# Nanobody substitutions against an Acinetobacter surface-adhesin E family protein

Target sequence: MKNIILAGFLLGVIPASSHASDWMHVFDSDTDKYYIDLDSIKTVNGYNKDLIQVWYKMEVYNDIIKDGMGVGDKALVLYNIDCRKETMGVSQAIRYKGVNPLGNSLNVKVPDMRAVIPDTIGAETLDRACTIYKIQNE

Starting nanobody: EVQLVESGGGLVQPGGSLRLSCAASDYRVFFDAMGWYRQAPGKGREFVAAIIFVYWEFYADSVKGRFTISRDNSKNTVYLQMNSLRAEDTAVYYCAAGDGFFRGPTYWGQGTQVTVSS

The predicted pose of the binder on its target:
């Protein structure tokens, strides 16, 4: 038991991997729960401090889209977001069925940046990321 | 406001082809998904095909192998190539767009009539 406590220290330390462990739930749509990776938010390049990248995770809880994803499946999306222009685009996306990748991953070298529509999922996605980025760098 | 504008519907004989087009009136607006639904007389609106993040294509079982959804380089424009048309494909075809991953459509076009008849 005392040795298990030390193993518990090691297990606690092991799960503290920052690249995979700090998903924050930010909102829900009619189909998915949205999580942001707090540790992934960074600038895309050194020229534009308003242009950031961030990983989102979407977990399906209501399957109405007919895209081969069901309840409990997920997608990881790497968004490029311009917080000044309020535009966003997708640079990477991966879908999972359970733990297995579903189909080919999306990888776009130069994402097509487009304006978000007010009061939409896209606007919420941008706002949460830009707000958190500002807080992290203030 | 932002509108989806369909074109390309019409009358065609069984076995024929049509190409539908749909453009957002503001091509600078972010849409995660664009797609097509249809509604036959006396029936509910049903899913036909969608493109998510401009790359992932999905089809209803009833149209797989006959219909092809595609994207336009100019953005926010989606096409539906309909081949080997059948009488059962007769419907009003609606363009649809959504702004959230895995979310159902938020925006709808006015519809374009497709009639497959001898």
């Amino acid at each position: 038991m005392k040795n298990i406590i030390l193993a518990g220290f090691l297990l606690g330390v092991i799960p503290a991997s920052s690249h995979a462990s700090d998903w924050m739930h930010v909102f829900d749509s009619d189909t998915d729960k949205y999580y942001i990776d707090l540790d992934s938010i960074k600038t895309v390049n050194g020229y534009n401090k308003d242009l950031i990248q961030v990983w989102y995770k979407m977990e399906v809880y209501n399957d109405i889209i007919k895209d081969g994803m069901g309840v409990g499946d997920k997608a990881l999306v790497l968004y490029n977001i311009d917080c000044r222009k309020e535009t966003m685009g997708v640079s990477q996306a991966i879908r999972y069925k359970g733990v297995n990748p579903l189909g080919n991953s999306l990888n776009v070298k130069v994402p097509d940046m487009r304006a978000v529509i007010p009061d939409t999922i896209g606007a919420e996605t941008l706002d949460r990321a830009c707000t958190i980025y500002k807080i992290q760098n203030e | 406001e932002v509108q989806l504008v369909e074109s390309g519907g019409g009358l065609v004989q069984p076995g024929g082809s049509l190409r539908l087009s749909c453009a957002a009136s503001d091509y600078r607006v972010f849409f995660d998904a664009m797609g097509w639904y249809r509604q036959a007389p006396g029936k509910g609106r049903e899913f036909v095909a969608a493109i998510i993040f401009v790359y992932w294509e999905f089809y209803a079982d009833s149209v797989k192998g006959r219909f092809t959804i595609s994207r336009d380089n100019s953005k926010n424009t989606v096409y539906l190539q309909m081949n080997s048309l059948r009488a059962e494909d007769t419907a009003v075809y609606y363009c649809a767009a959504g702004d959230g991953f895995f979310r159902g459509p938020t925006y709808w076009g006015q519809g374009t009539q497709v009639t497959v008849s001898s």

The site combines exposed strands with neighboring loops and a helix. Initially, the binder's CDR1 lies against target R114, A115 and I117, CDR2 against V90, R95 and L106, and CDR3 against M58 and I121. Numbering is sequential along each chain, with no antibody scheme.

All structures and binding effects here are computed, not measured. Each candidate modifies the incumbent, the best design so far.

## 1. G to T at position 104

In this variant, predicted recognition of the target improves greatly over the starting design. In CDR3, G104 only grazes target I65, whereas T104 packs against target D30. The binder repositions, bringing its framework F47 onto target I65, so the benefit may extend beyond the new side chain. T104 is kept.

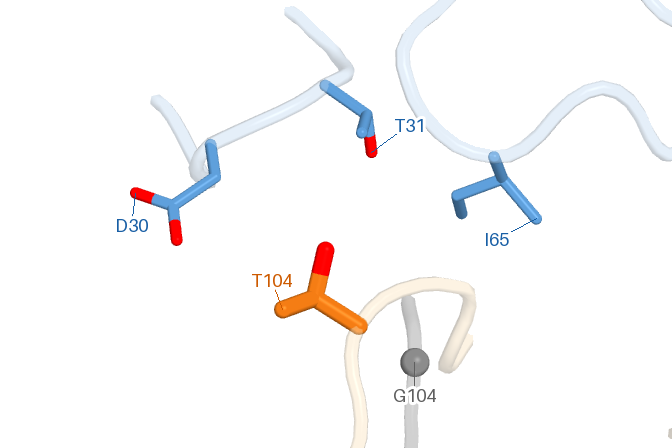
G to T at position 104 near target D30 and I65, with the old side chain gray, the new orange and target residues blue. The close-ups each come from a single predicted structure, whose polar contacts are dashed; some don't hold up in repeat predictions, and the text doesn't count them.

## 2. A to R at position 33

As a result of this substitution, predicted affinity is lost. A33 in CDR1 has no stable contact, while R33 forms a salt bridge with target D67. However, the binder moves and its T104 leaves target D30, which may outweigh the new charge pair. The incumbent stays.

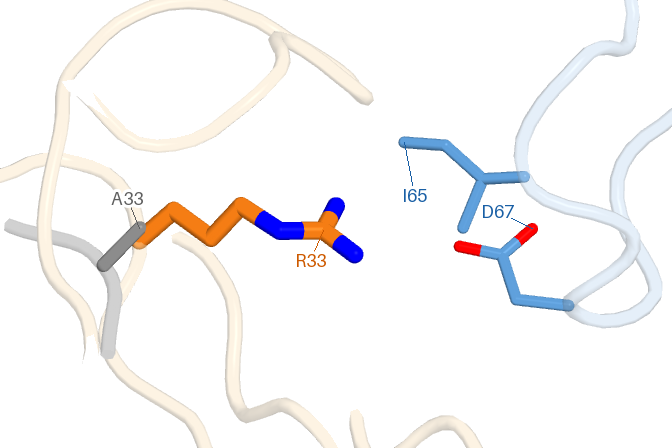
A to R at position 33, with target I65 and D67.

## 3. F to L at position 53, W to Y at position 56

This pair probably impairs binding severely, and the model finds no reliable placement. In the incumbent's CDR2, F53 covers target V77 and V90, while W56 lies across target A93, I94 and R95 and hydrogen-bonds to the target's N104 backbone. Smaller side chains may leave this surface underfilled. Neither is kept.

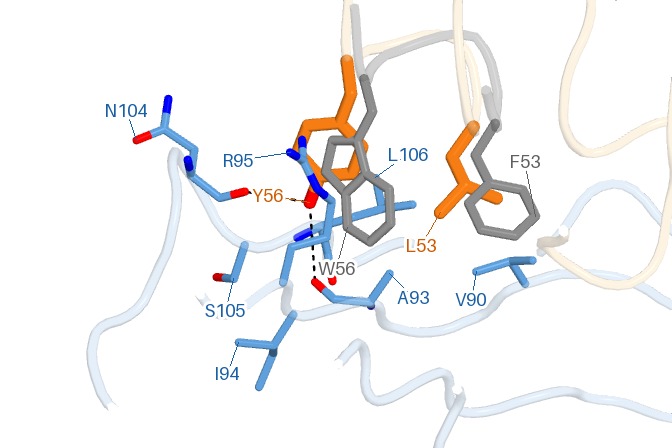
F to L at 53 and W to Y at 56, with target V90, R95 and L106.

## 4. G to E at position 100

Basically, this substitution pushes predicted binding far downward. G100 in CDR3 sits just within reach of target Y79 and G122, and E100 yields no dependable complex. Burying a carboxylate here could be costly, so glycine stays.

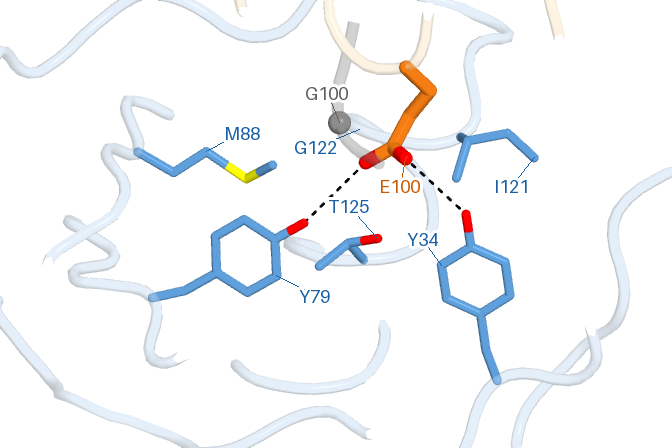
G to E at position 100, with target Y79, I121 and G122.

## 5. T to K at position 104

In the K104 variant, modelled recognition is poorer than in the incumbent. Lysine retains threonine's packing on target D30 and adds a salt bridge to it, but the binder shifts and its F47 loses target I65. Compact threonine apparently suits the overall fit better and remains.

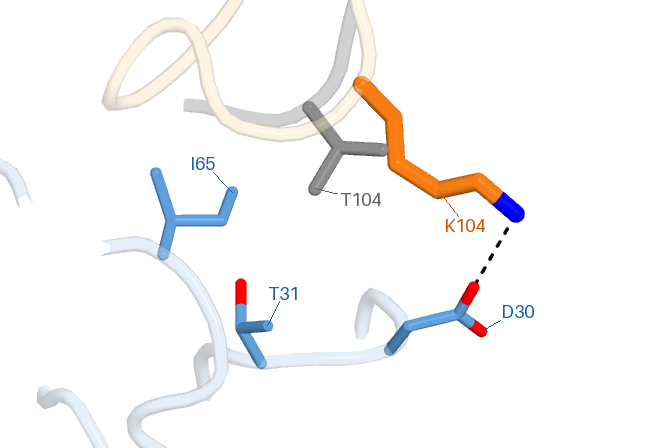
T to K at position 104, with target D30 and I65.

## 6. I to E at position 52, F to G at position 102

With these substitutions, predicted affinity is gained. Neither old side chain holds a steady contact in the incumbent. E52 in CDR2 forms a salt bridge with target R95, and G102 in CDR3 brushes target I121, while binder G100 gains a backbone hydrogen bond to that residue. Charge pairing and a more flexible loop could both contribute, and both substitutions carry forward.

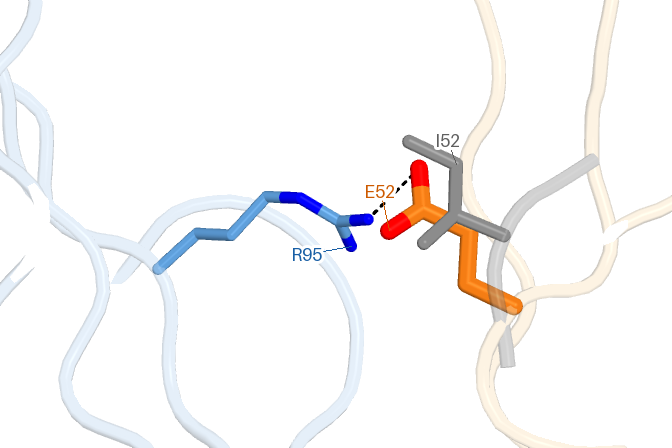
I to E at position 52, with target R95.

## 7. F to Y at position 58

The model suggests this substitution impairs binding greatly. F58 in CDR2 packs against target D67, M69, R95 and L102. Y58 hydrogen-bonds to R95 but packs only on M69, in a shifted complex. The hydroxyl seems to cost a broad fit, so F58 stays.

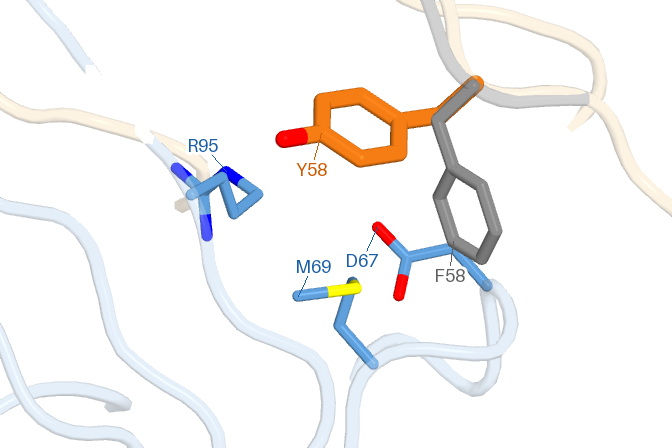
F to Y at position 58 near target M69 and R95, with the old binder overlaid on the new pose.

## 8. D to S at position 99, F to L at position 101

Together, these push predicted binding sharply downward. In CDR3, position 99 trades target I117 for I121 and a hydrogen bond to the G122 backbone. Position 101 trades target M88 and G122 for M58 and R95. Binder G100 loses its backbone bonds to the target helix, possibly part of the cost. Both are dropped.

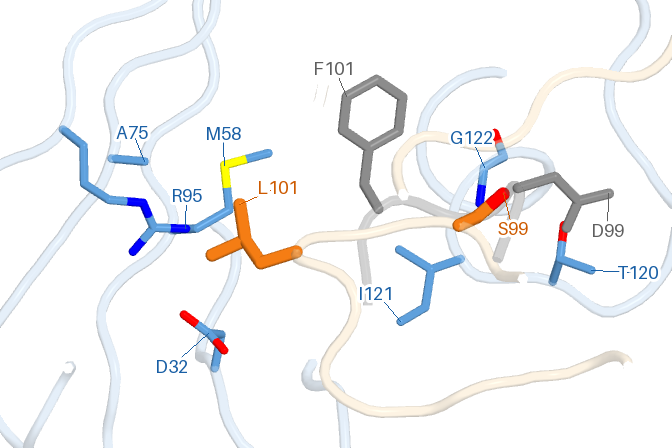
D to S at 99 and F to L at 101 near target M58 and G122, with the old binder superimposed.

## 9. F to Y at position 30, Y to Q at position 55

In this double variant, predicted recognition falls below the incumbent's. Y30 in CDR1 still packs on target R114 and adds a backbone bond to target A115. Q55 in CDR2 keeps target L106 and bonds to the target's N104 backbone, while binder W56 loses its own bond there. The new bonds apparently cannot offset the rearrangement, and neither substitution is kept.

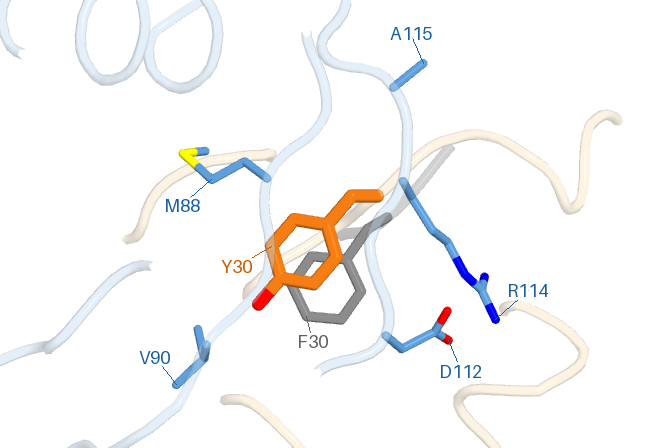
F to Y at position 30 near target R114 and A115, with the old binder superimposed.

## 10. Y to K at position 55, D to Y at position 99

As a result of this pair, much predicted affinity is lost. Y55 rests on target L106, whereas K55 finds no stable partner. Position 99 moves from target I117 onto T120, I121 and G122, and binder G100 loses its backbone bonds there. Either substitution could be responsible, and the incumbent stands.

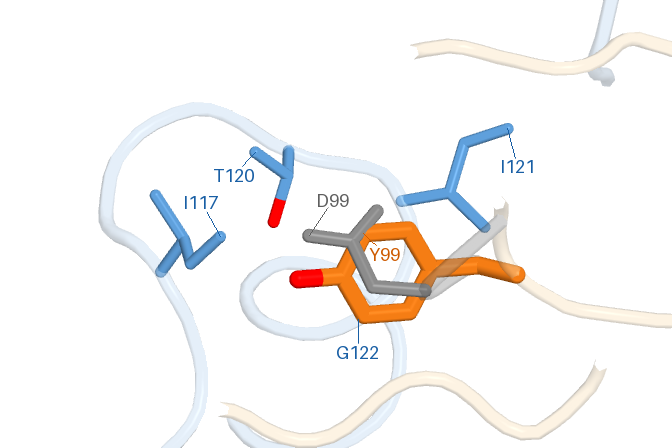
D to Y at position 99 near target T120 and I121, with the old binder superimposed.

## 11. F to Y at position 30, F to L at position 58

This combination is expected to impair binding badly. Y30 again keeps target R114 and bonds to the target's A115 backbone. L58 only skims target D67, M69 and R95, where phenylalanine packs, suggesting that the ring's breadth matters. The shift also brings binder E52 near the like-charged target D67. Both are discarded.

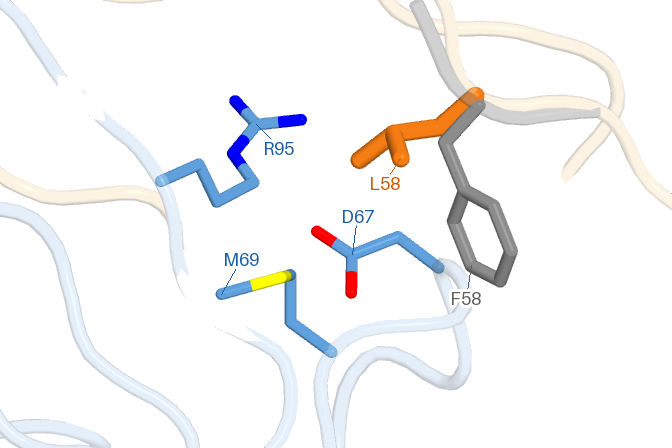
F to L at position 58 near target D67, M69 and R95, with the old binder superimposed.

## 12. F to L at position 53, G to T at position 100

Basically, this pair leaves predicted binding about where it is. L53 keeps target V90 and L106 but loses V77. T100 exchanges glycine's backbone bonds with target I121 and G122 for a hydrogen bond to target Y34 and packing on Y34, M58 and I121. A small neutral side chain can evidently fit, although gains and losses may be cancelling. The incumbent stays.

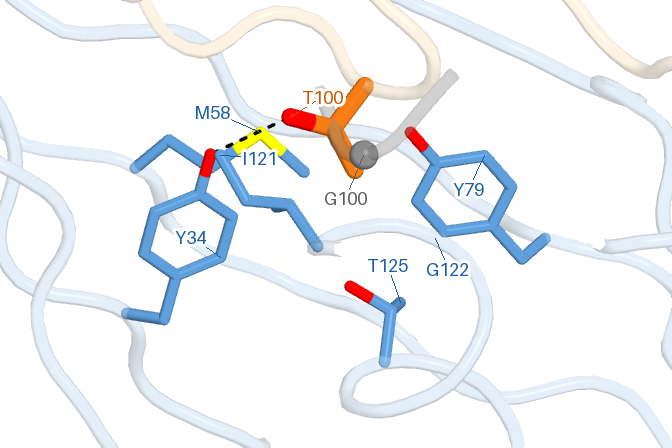
G to T at position 100 near target Y34, M58 and I121, with the old binder superimposed.

## 13. F to I at position 58, R to Y at position 103

In this variant, predicted recognition is far poorer, with no trustworthy binding arrangement. Besides removing the F58 ring, it replaces CDR3's R103, which packs on target I65 and forms salt bridges with target D32 and D67. Tyrosine cannot supply that positive charge, though the two effects are inseparable here. Neither is kept.

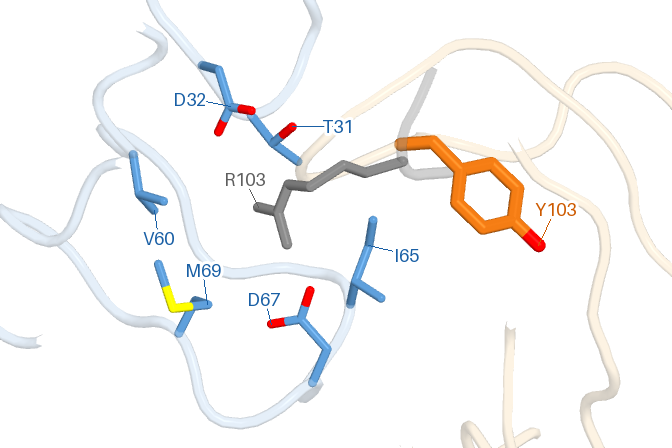
R to Y at position 103, with target D32, I65 and D67.

## 14. Y to V at position 55, D to S at position 99

With this pair, predicted affinity drops steeply. Position 55 slips from target L106 to N104, and binder W56 also loses L106. Position 99 leaves target I117 and hydrogen-bonds to target T120 and G122, apparently without compensating. The incumbent stays.

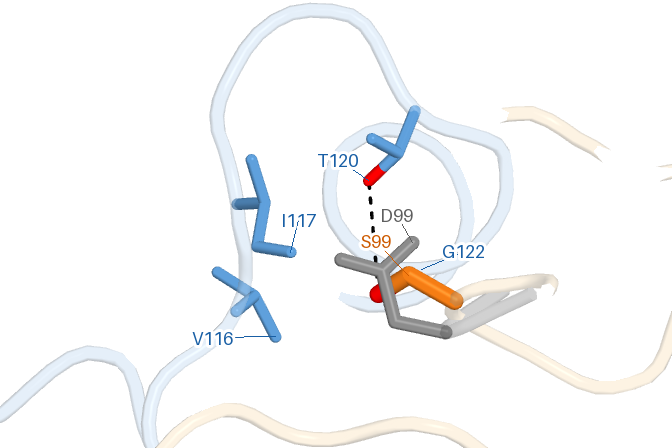
D to S at position 99 near target T120 and G122, with the old binder superimposed.

## 15. Y to V at position 55

This substitution alone probably impairs binding greatly. V55 reaches target N104 and keeps tyrosine's partner, target L106, yet the binder shifts and its W56 loses L106. The tyrosine ring may help seat the surrounding loop, and it stays.

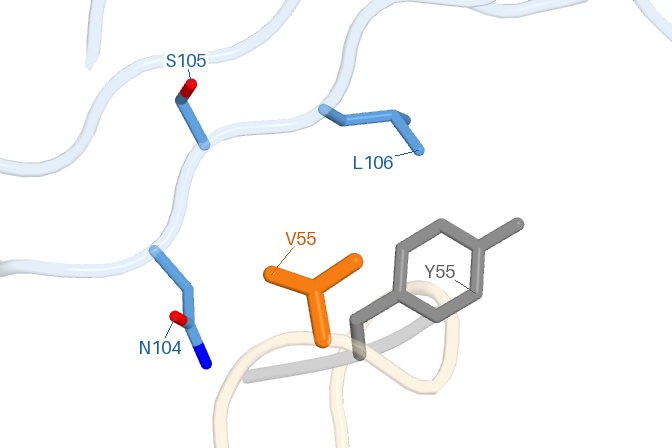
Y to V at position 55 near target N104 and L106, with the old binder superimposed.

## 16. A to R at position 33

On the present incumbent, this substitution pushes predicted binding upward. Where alanine has no steady partner, R33 again forms a salt bridge with target D67, despite lying near the positive target R95. The binder shifts, and its W56 gains a hydrogen bond to the target's L102 backbone.

Unlike candidate 2, this binder carries E52 and G102. E52 may offset the crowding of positive charge, though that is not tested separately. R33 is kept.

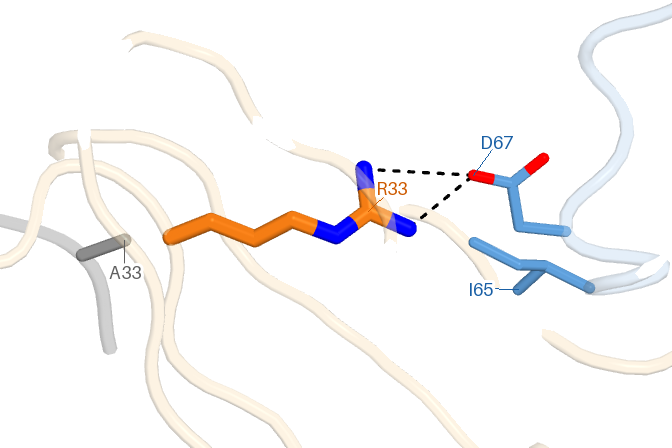
A to R at position 33, with target I65 and D67.

## 17. Y to F at position 27, Y to D at position 55

In this variant, modelled recognition is much poorer than in the incumbent. Position 27 in CDR1 keeps its backbone hydrogen bond to target R114. D55 loses tyrosine's packing on target L106, and binder W56 loses target L102. Given candidate 15, position 55 is the likelier cause. Both are dropped.

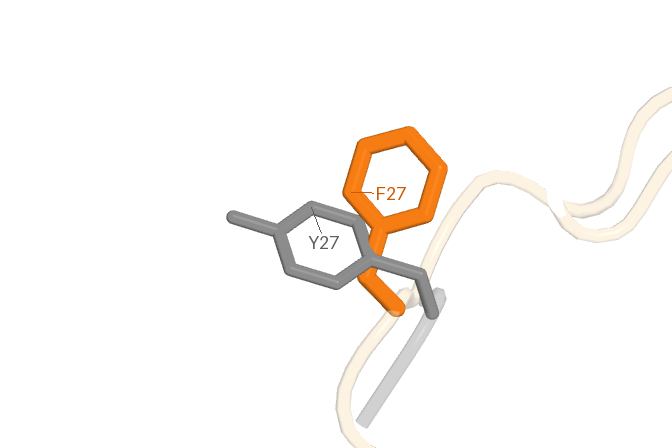
Y to F at position 27, with no target residue close enough to draw.

## 18. F to L at position 101

As a result of this substitution, predicted affinity falls sharply. F101 packs on target V77 and A93, and its backbone bonds to target Y34. L101 packs on target M58 and V77, but both it and binder G102 lose their bonds to Y34. The ring may hold CDR3 in position, and F101 stays.

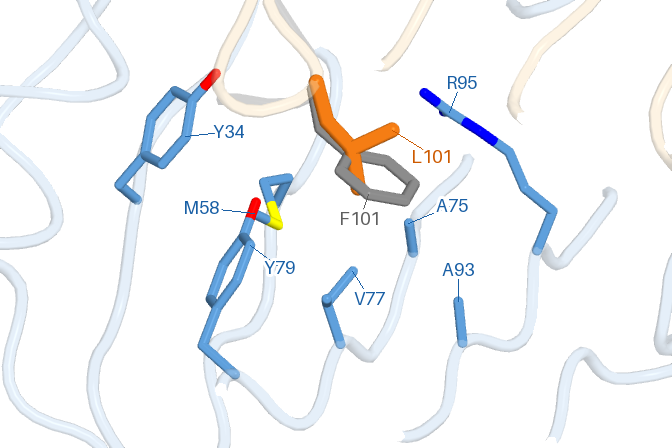
F to L at position 101, with target Y34, V77 and A93.

## The resulting design

Candidate 16 is the best overall, combining R33, E52, G102 and T104. It is predicted to bind far better than the starting nanobody, with a confidently modelled interface.

Final sequence: EVQLVESGGGLVQPGGSLRLSCAASDYRVFFDRMGWYRQAPGKGREFVAAIEFVYWEFYADSVKGRFTISRDNSKNTVYLQMNSLRAEDTAVYYCAAGDGFGRTPTYWGQGTQVTVSS

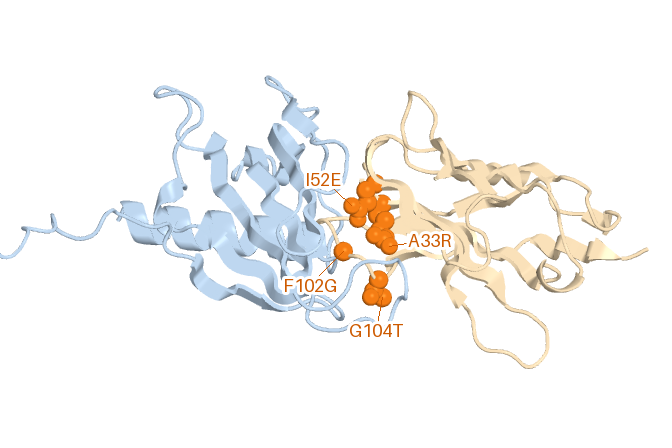
The final complex, with the target pale blue, the binder pale orange and side chains that differ from the start as orange spheres.

## What this target wants

The predictions favor aromatic coverage of the target's strands and adjoining loops. Binder Y55 rests on target L106, W56 on A93 through R95, F58 on M69 and L102, and F101 on V77 and A93. Every candidate replacing one of these fares worse, with single substitutions isolating the effect at 55, 58 and 101. Binder F53 covers target V90 and L106, and tolerates leucine when paired with T100.

Charge pairing is favored in context: binder E52 with target R95, R103 with target D32 and D67, and R33 with D67 once E52 and G102 are present.

In CDR3, the models favor threonine at 104 and accommodate small neutral residues at 100 and 102, near target Y34. They give no support for replacing binder D99, which hydrogen-bonds to target T120 and G122. They argue against E100, K104, and trading broad aromatic packing for an extra hydrogen bond.